Mutational analysis of a nanobody designed against ThiS

The target is the thiamine biosynthesis protein ThiS from Thermodesulfobacteriota: MVIVNFRLSEIGRVVISLNDPEKWETLVQRCAARSAIELGTILAVRRGRLLQGDDLVADGDEIEVFPALSGG

The starting binder is a 121-residue nanobody: EVQLVESGGGTVQPGGSLRLSCEVSGTILTNQNTGWDRQAPGKQRELVATIYSNGGTKYADSVKGRFAISRDKDKNTVYLEMNNLKPEDTAVYYCDVFAYDVRAGYWVLSWGQGTQVTVSS

Predicted complex (target, then binder):
Amino acid sequence: MVIVNFRLSEIGRVVISLNDPEKWETLVQRCAARSAIELGTILAVRRGRLLQGDDLVADGDEIEVFPALSGG
Amino acid sequence: EVQLVESGGGTVQPGGSLRLSCEVSGTILTNQNTGWDRQAPGKQRELVATIYSNGGTKYADSVKGRFAISRDKDKNTVYLEMNNLKPEDTAVYYCDVFAYDVRAGYWVLSWGQGTQVTVSS
């Protein structure tokens, strides 16, 4: 399972059941598309490091997601 | 423990029709939004259709008027009726669900293994 914590969002915690590793950008697009909630520009952090859109997310990952107001 | 089982894929000629099914089972879910996306080889995953918990629907422009999404609440199954299929519709189609798991106390996002749709002459 992958845990995604959307901070400062009405979504909050989302638990994702991955079959295979998948790109972060794909996962976040699925969450946005299915939630009917606009995420805006976001930053994602995994284990203290920024997560890029083409980084793979796999079972056991925990990701913190924040709104990005100024790129940073 | 949400589970999704997809079925109904196959090979058809251009202009043909297929009906995909996605049965959702497991825990007690509320605010269940279910939908389909697809991915062709070498292409990015594309949103196809969504049916929201309130019954509303949304479609990608490329499939409007040809595809119809529906739900049978008694069977907790979502269908995608695909008509007038074109070679560009060839892809693996994935069903997914985004819903609140009442017992767990958080949202879940889950999808199945995918079902292949091939449109070729």
């Amino acid at each position: 399972m992958v845990i995604v914590n959307f901070r400062l969002s009405e979504i909050g915690r989302v638990v994702i059941s991955l079959n295979d590793p998948e790109k972060w950008e794909t996962l976040v697009q699925r969450c946005a598309a299915r939630s009917a909630i606009e995420l805006g520009t976001i930053l994602a952090v995994r284990r203290g490091r920024l997560l890029q859109g083409d980084d793979l997310v796999a079972d056991g990952d925990e990701i913190e997601v924040f709104p990005a107001l100024s790129g940073g | 423990e949400v589970q999704l089982v997809e079925s109904g894929g196959g090979t058809v000629q251009p202009g043909g029709s297929l009906r995909l099914s996605c049965e959702v089972s497991g825990t007690i879910l509320t605010n269940q939004n279910t939908g389909w996306d697809r991915q062709a080889p070498g292409k990015q995953r594309e949103l196809v259709a969504t049916i929201y918990s309130n019954g509303g629907t949304k479609y990608a422009d490329s499939v409007k008027g040809r595809f119809a999404i529906s739900r049978d609440k008694d069977k907790n199954t979502v269908y995608l009726e695909m008509n007038n299929l074109k070679p560009e519709d060839t892809a693996v189609y994935y069903c997914d669900v985004f819903a609140y798991d009442v017992r767990a106390g958080y949202w879940v996002l889950s999808w199945g293994q995918g079902t292949q749709v091939t449109v070729s002459s």

Residues are numbered sequentially along each chain, not by an antibody scheme. The site comprises a target strand running from Arg13 to Ile16, a helical face bearing Leu27, Arg30, Cys31 and Arg34, and the adjoining loops. The binder's CDR3 pairs with the strand, while residues from its framework and all three CDRs meet the helix and the loop beyond it. All structures and outcomes here are computed, with no binding measurements behind them. Each mutant is made from, and compared with, the best design so far.

1. The first mutant combines Asp96→Tyr and Phe98→Leu in CDR3. Asp96 forms a salt bridge with target Arg34, and Phe98 packs against target Val14, Arg34 and Ser35. The pair comes out behind in the prediction. Both new residues touch Arg34, but the salt bridge and the Val14 contact are gone, and either loss could be responsible.

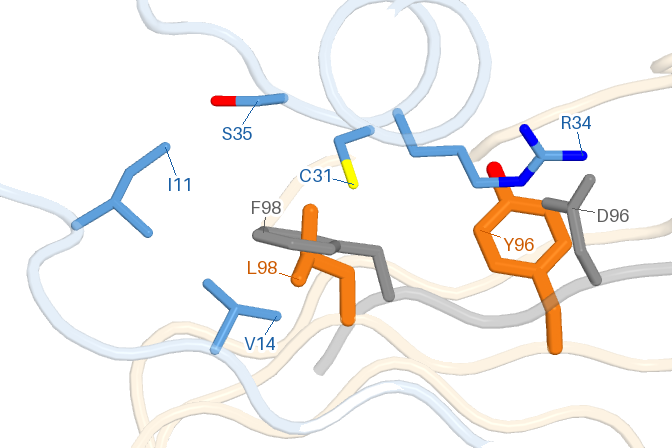
Asp96→Tyr and Phe98→Leu near target Val14, Arg34 and Ser35, with old side chains gray, new ones orange and target residues blue. Dashes in these pictures mark polar contacts in a single prediction; the text follows the consensus of the predictions, so the two can differ.

2. Trp107→Tyr changes a CDR3 residue that packs on target Ile11 and Val14, hydrogen-bonds to the Ile11 backbone and pairs with the strand. This mutant outperforms the starting design in silico and is carried forward. Tyrosine keeps the packing and pairing but loses the Ile11 bond, while the backbone of binder Ala49 gains a hydrogen bond to target Arg34. The smaller ring may let the binder settle more favorably.

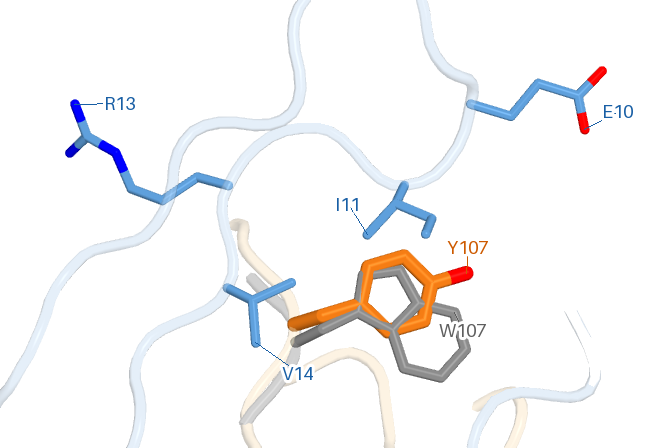
Trp107→Tyr beside target Ile11, Arg13 and Val14.

3. Leu109→Asn alters a CDR3 residue whose backbone pairs with target Val15 and Ser17 and whose side chain touches Ile16 and Cys31. The prediction is essentially unchanged, and leucine stays. Asparagine keeps the pairing and the Ile16 contact but loses Cys31, suggesting that leucine's side chain contributes little here.

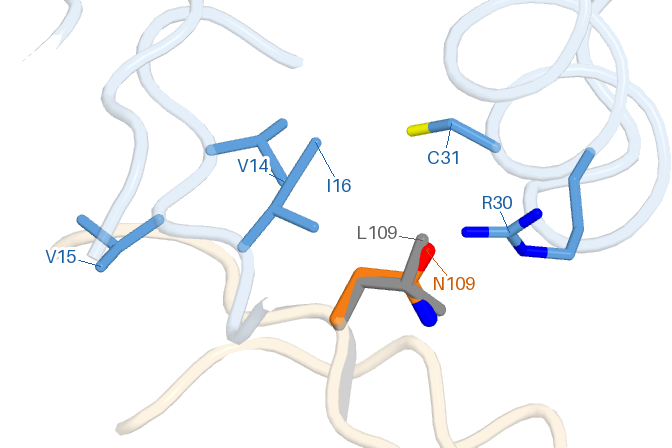
Leu109→Asn near target Val15, Ile16 and Cys31.

4. Lys58→Asn replaces a CDR2 residue with no lasting target contact. The mutant comes out level and is not retained. Asparagine also stays clear of the target, which probably explains the indifference.

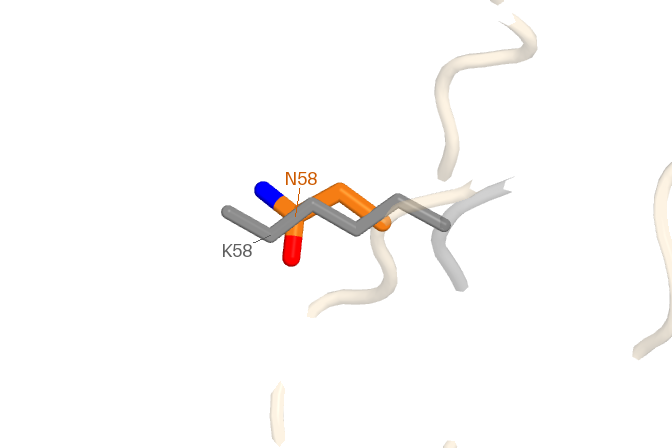
Lys58→Asn, with no target residue near enough to draw.

5. Phe98→His exchanges the ring that lies against target Val14, Arg34 and Ser35. In silico, it underperforms by a wide margin. Histidine still touches Arg34 and Ser35 but loses Val14, so a smaller, more polar ring appears ill suited to spanning helix and strand.

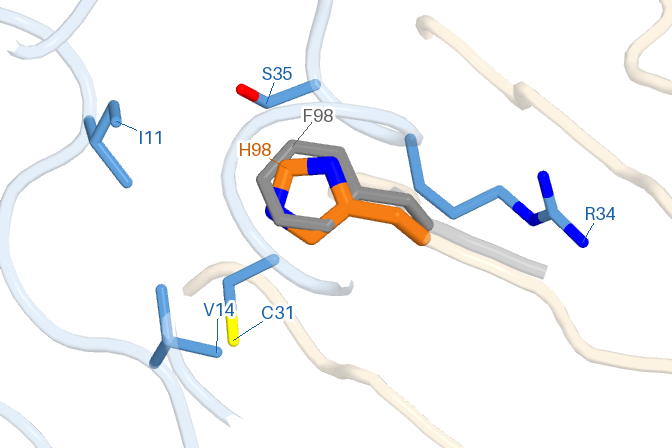
Phe98→His among target Val14, Arg34 and Ser35.

6. Tyr52→Leu is paired with Leu109→Phe. Tyr52 in CDR2 only grazes target Ala36, while Leu109 packs on target Ile16 and Cys31. The mutant comes out ahead in the prediction, and both mutations are kept. Leu52 makes no stable contact, whereas Phe109 adds packing against target Arg30 and Arg34. A flat ring suits the long arginine side chains, although this pair alone cannot assign the credit.

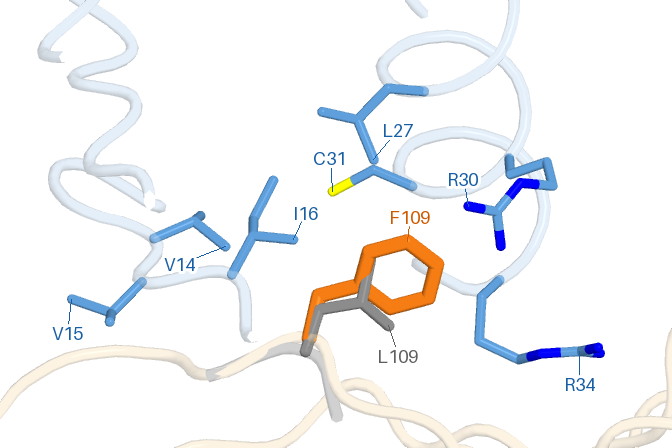
Leu109→Phe among target Ile16, Arg30, Cys31 and Arg34.

7. Thr34→Asp and Gly35→Tyr change neighboring CDR1 residues that each brush target Arg34. Together they come out far behind in the prediction. Asp34 finds no steady partner. Tyr35 packs on Arg34 and bonds to its backbone, but binder Ala49 and Thr50 lose their hydrogen bonds to that arginine, which suggests crowding.

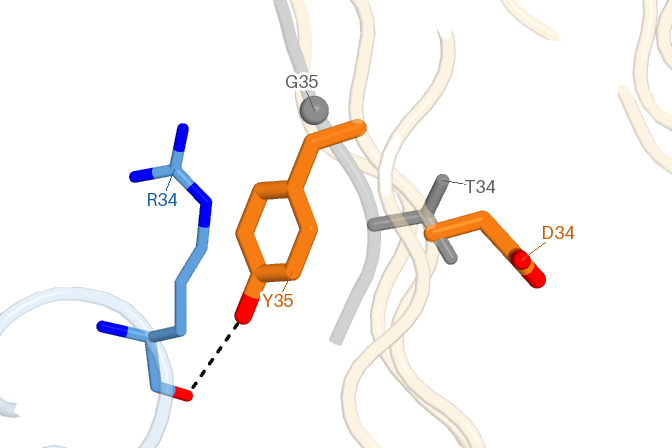
Thr34→Asp and Gly35→Tyr beside target Arg34.

8. Phe98→Thr removes a ring that now touches target Ile11, Val14, Cys31, Arg34 and Ser35. The mutant underperforms in silico. Threonine hydrogen-bonds to Ser35 and the Arg34 backbone, but these bonds apparently cannot replace the hydrophobic packing on Ile11, Val14 and Cys31.

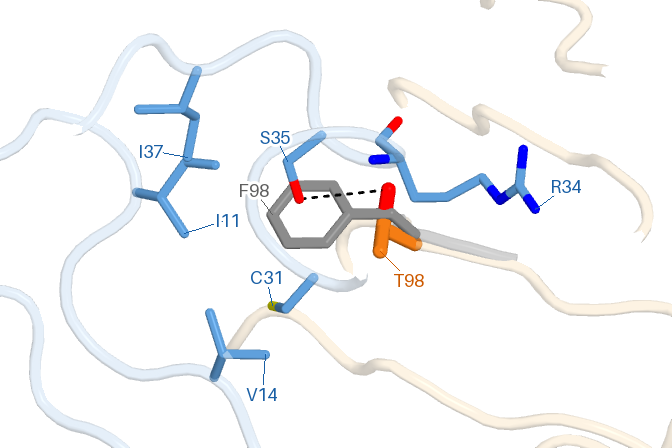
Phe98→Thr near target Ile11, Val14, Cys31, Arg34 and Ser35.

9. Phe109→Asp places an acid where the ring packs on target Ile16, Arg30, Cys31 and Arg34. The prediction puts it far behind. Aspartate retains the backbone pairing and the Ile16 contact but forms no salt bridge with either arginine. It probably sacrifices helix packing while bringing a charge into a partly nonpolar groove.

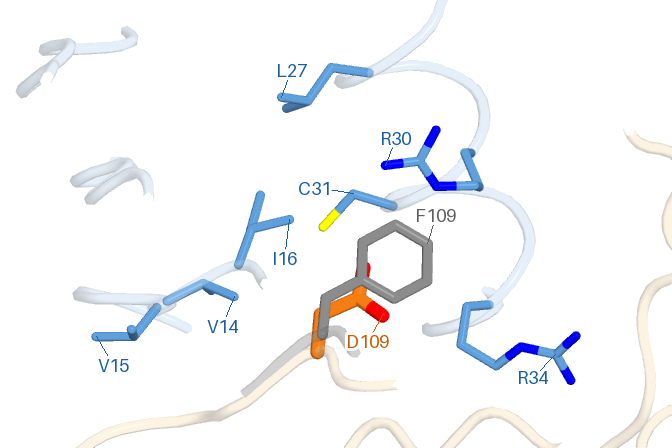
Phe109→Asp among target Ile16, Arg30, Cys31 and Arg34.

10. Asn33→Tyr accompanies Phe109→Tyr. Asn33 in CDR1 hydrogen-bonds to the backbone of target Arg34, and Phe109 spans strand and helix. The mutant holds level in silico, and neither mutation is kept. Tyr33 trades the bond for packing on target Arg34, Ser35 and Ala36, while Tyr109 preserves the ring's contacts and adds a hydrogen bond to Arg30. Both may be tolerated, or their effects may cancel.

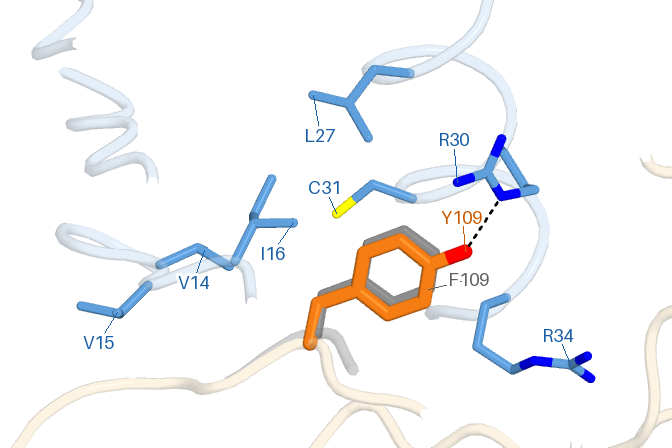
Phe109→Tyr among target Ile16, Arg30, Cys31 and Arg34.

11. Phe98→Gln and Phe109→Leu replace two rings that share target Cys31 and Arg34 as partners. This combination underperforms heavily in silico. Gln98 bonds to the Cys31 backbone and touches Arg34 but loses Ile11 and Val14, while Leu109 reaches neither arginine. Thinner packing is the likely cause, though the share of each mutation is unresolved.

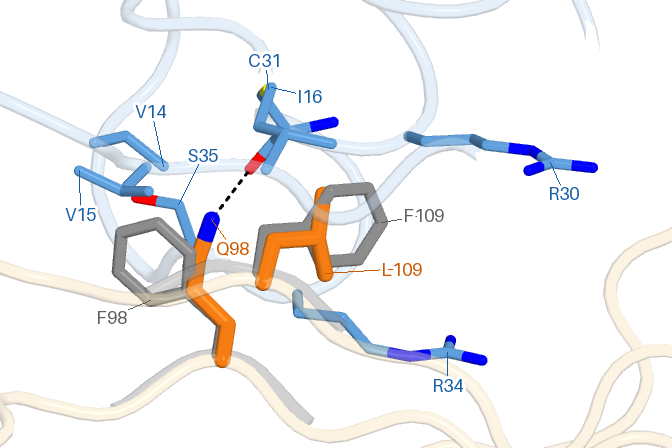
Phe98→Gln and Phe109→Leu near target Val14, Ile16, Cys31 and Arg34.

12. Phe109→Leu alone restores the original residue in place of the ring touching target Ile16, Arg30, Cys31 and Arg34. It comes out far behind in the prediction. Leucine misses Arg34, and binder Phe98 loses target Cys31. Because Leu52 remains, this comparison points to Phe109 as the source of the gain in mutant 6.

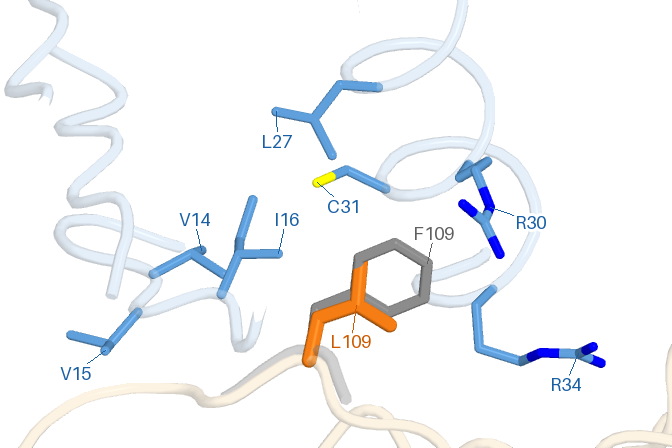
Phe109→Leu among target Ile16, Arg30, Cys31 and Arg34.

13. Gly35→Ser adds a small side chain where the binder just skims target Arg34. In silico, the mutant underperforms. Serine makes only marginal contact, yet binder Ala49 and Thr50 lose their hydrogen bonds to Arg34. Even this modest addition seems to disturb the arginine's placement.

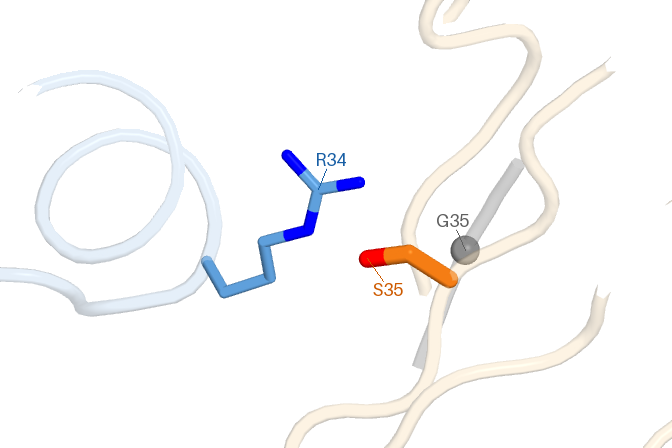
Gly35→Ser beside target Arg34.

14. Phe109→Trp enlarges the ring lying between target Ile16 and the helix. The prediction shows no real difference, so phenylalanine remains. Tryptophan keeps the existing contacts and reaches target Leu27, while binder Phe98 loses target Cys31. The groove appears to accept a larger aromatic residue without rewarding it.

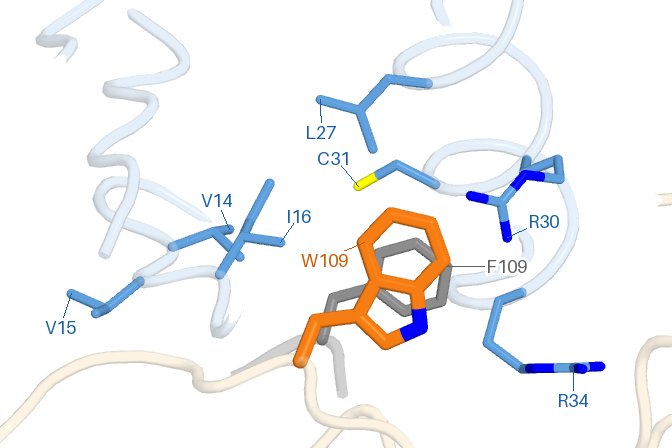
Phe109→Trp among target Ile16, Leu27, Arg30, Cys31 and Arg34.

15. Asn33→Glu and Thr50→Tyr replace residues of CDR1 and CDR2 that both hydrogen-bond to target Arg34. The mutant comes out far behind in the prediction. The new side chains merely pack on the arginine, and binder Ala49 loses its bond too. Disruption of this polar network is a plausible cause, but neither mutation is isolated.

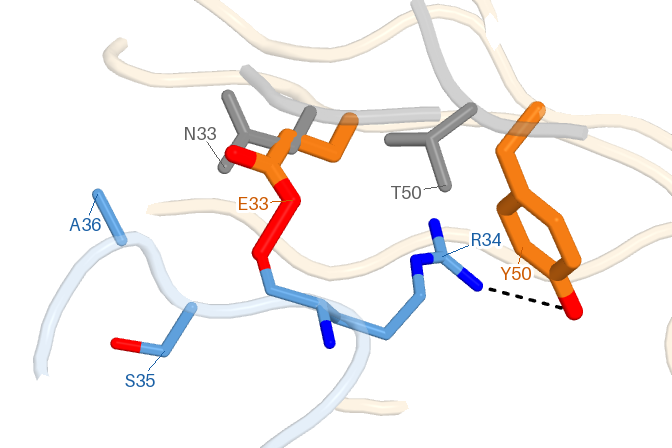
Asn33→Glu and Thr50→Tyr near target Arg34, Ser35 and Ala36.

16. Val108→Ile lengthens a CDR3 side chain in faint contact with target Val14 and Val15. It performs on a par in silico and is not adopted. Isoleucine makes equally faint contact, so the extra carbon seems to find nothing to fill.

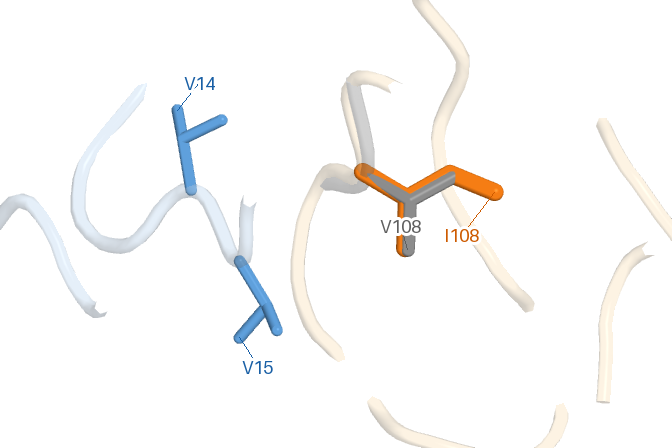
Val108→Ile beside target Val14 and Val15.

17. Gly35→Tyr, now on its own, replaces the glycine at the edge of target Arg34. The mutant underperforms severely in silico. Tyrosine packs on the arginine and bonds to its backbone, but binder Asn33, Ala49 and Thr50 all lose their bonds to it. Taken with the milder setback from serine, this suggests that bulk here is costly.

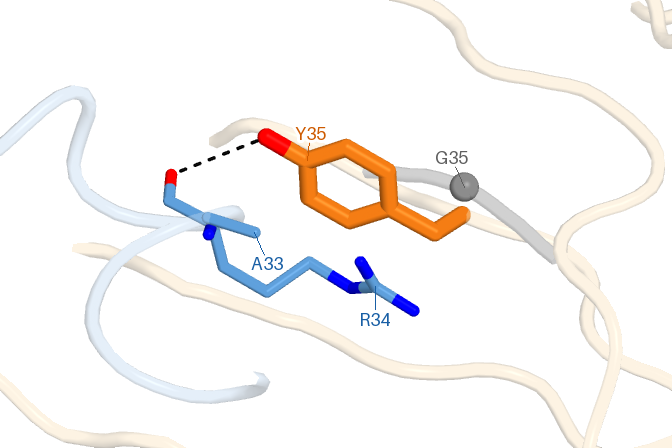
Gly35→Tyr beside target Ala33 and Arg34.

18. Thr50→Glu is combined with Val108→Ile. Thr50 hydrogen-bonds to target Arg34, and Val108 lightly touches the target strand. The prediction places the pair behind. Glu50 forms a salt bridge with Arg34, but binder Ala49 loses its bond there. Since Ile108 was neutral alone, the longer, charged glutamate is the likelier cause.

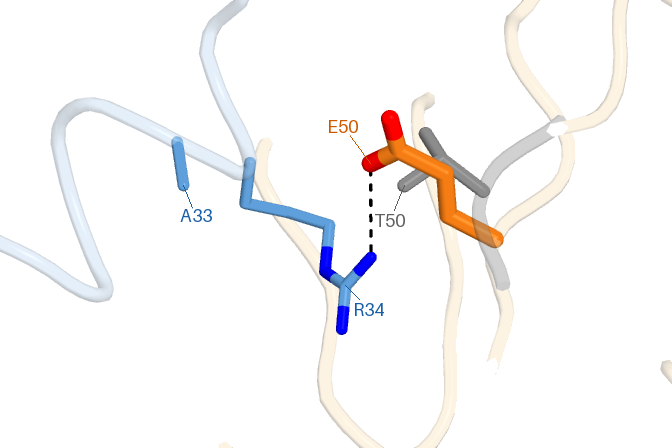
Thr50→Glu beside target Ala33 and Arg34.

19. Gly35→Ser is joined by Ser110→Ala. Gly35 borders target Arg34, and Ser110 in CDR3 hydrogen-bonds to target Ser17. This mutant underperforms in silico. Ala110 gives up that bond, and Ser35 packs on Arg34 as binder Ala49 and Thr50 again lose their bonds. Gly35→Ser alone had a similar outcome, leaving any cost of Ala110 uncertain.

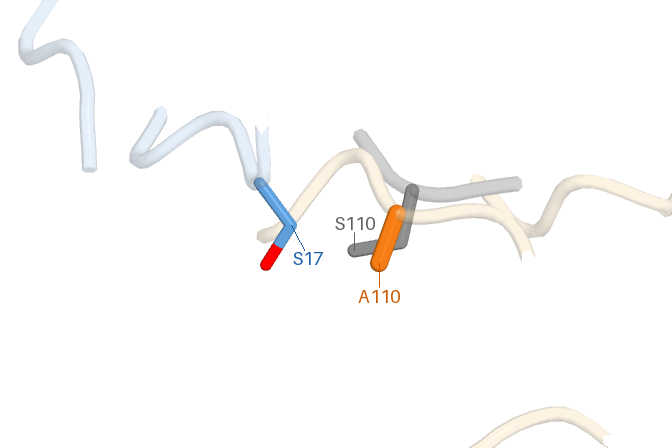
Ser110→Ala beside target Ser17.

The best design overall is mutant 6, carrying Tyr52→Leu, Trp107→Tyr and Leu109→Phe. It comes out far ahead of the starting design in the prediction, with moderate confidence in the modelled interface.

Its sequence is: EVQLVESGGGTVQPGGSLRLSCEVSGTILTNQNTGWDRQAPGKQRELVATILSNGGTKYADSVKGRFAISRDKDKNTVYLEMNNLKPEDTAVYYCDVFAYDVRAGYYVFSWGQGTQVTVSS

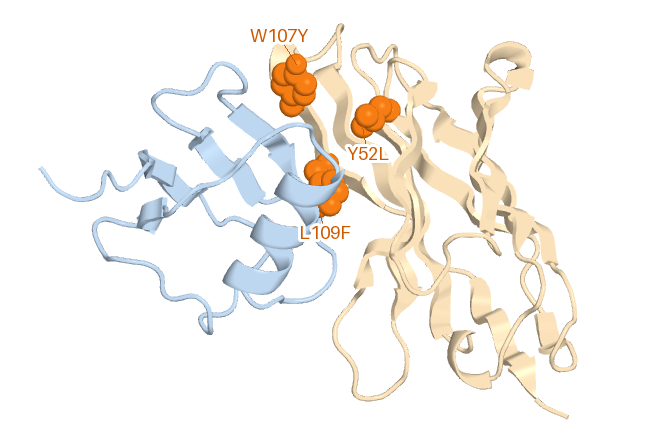
The final complex, with the target pale blue, the binder pale orange and side chains that differ from the start as orange spheres.

Against this target, the predictions favor a CDR3 that pairs with the exposed strand through the backbones of positions 107 and 109 and packs aromatic rings between strand and helix. Position 107 prefers tyrosine to tryptophan. Position 98 favors phenylalanine, which reaches target Ile11 and Val14 where smaller or polar replacements do not. Position 109 favors an aromatic ring touching target Ile16, Arg30, Cys31 and Arg34; tryptophan and apparently tyrosine can serve, whereas leucine and aspartate should be avoided. The conservative changes at 58 and 108 matter little.

Around target Arg34, the predictions favor preserving the existing polar arrangement: salt bridges from binder Asp37 and Asp96, and hydrogen bonds from Asn33, Thr50 and the backbones of Trp36 and Ala49, although not all were tested individually. Position 35 is best left as glycine and position 50 as the short, polar threonine. Added bulk at either is best avoided, since a new contact with this arginine, even a salt bridge, tends to displace existing bonds.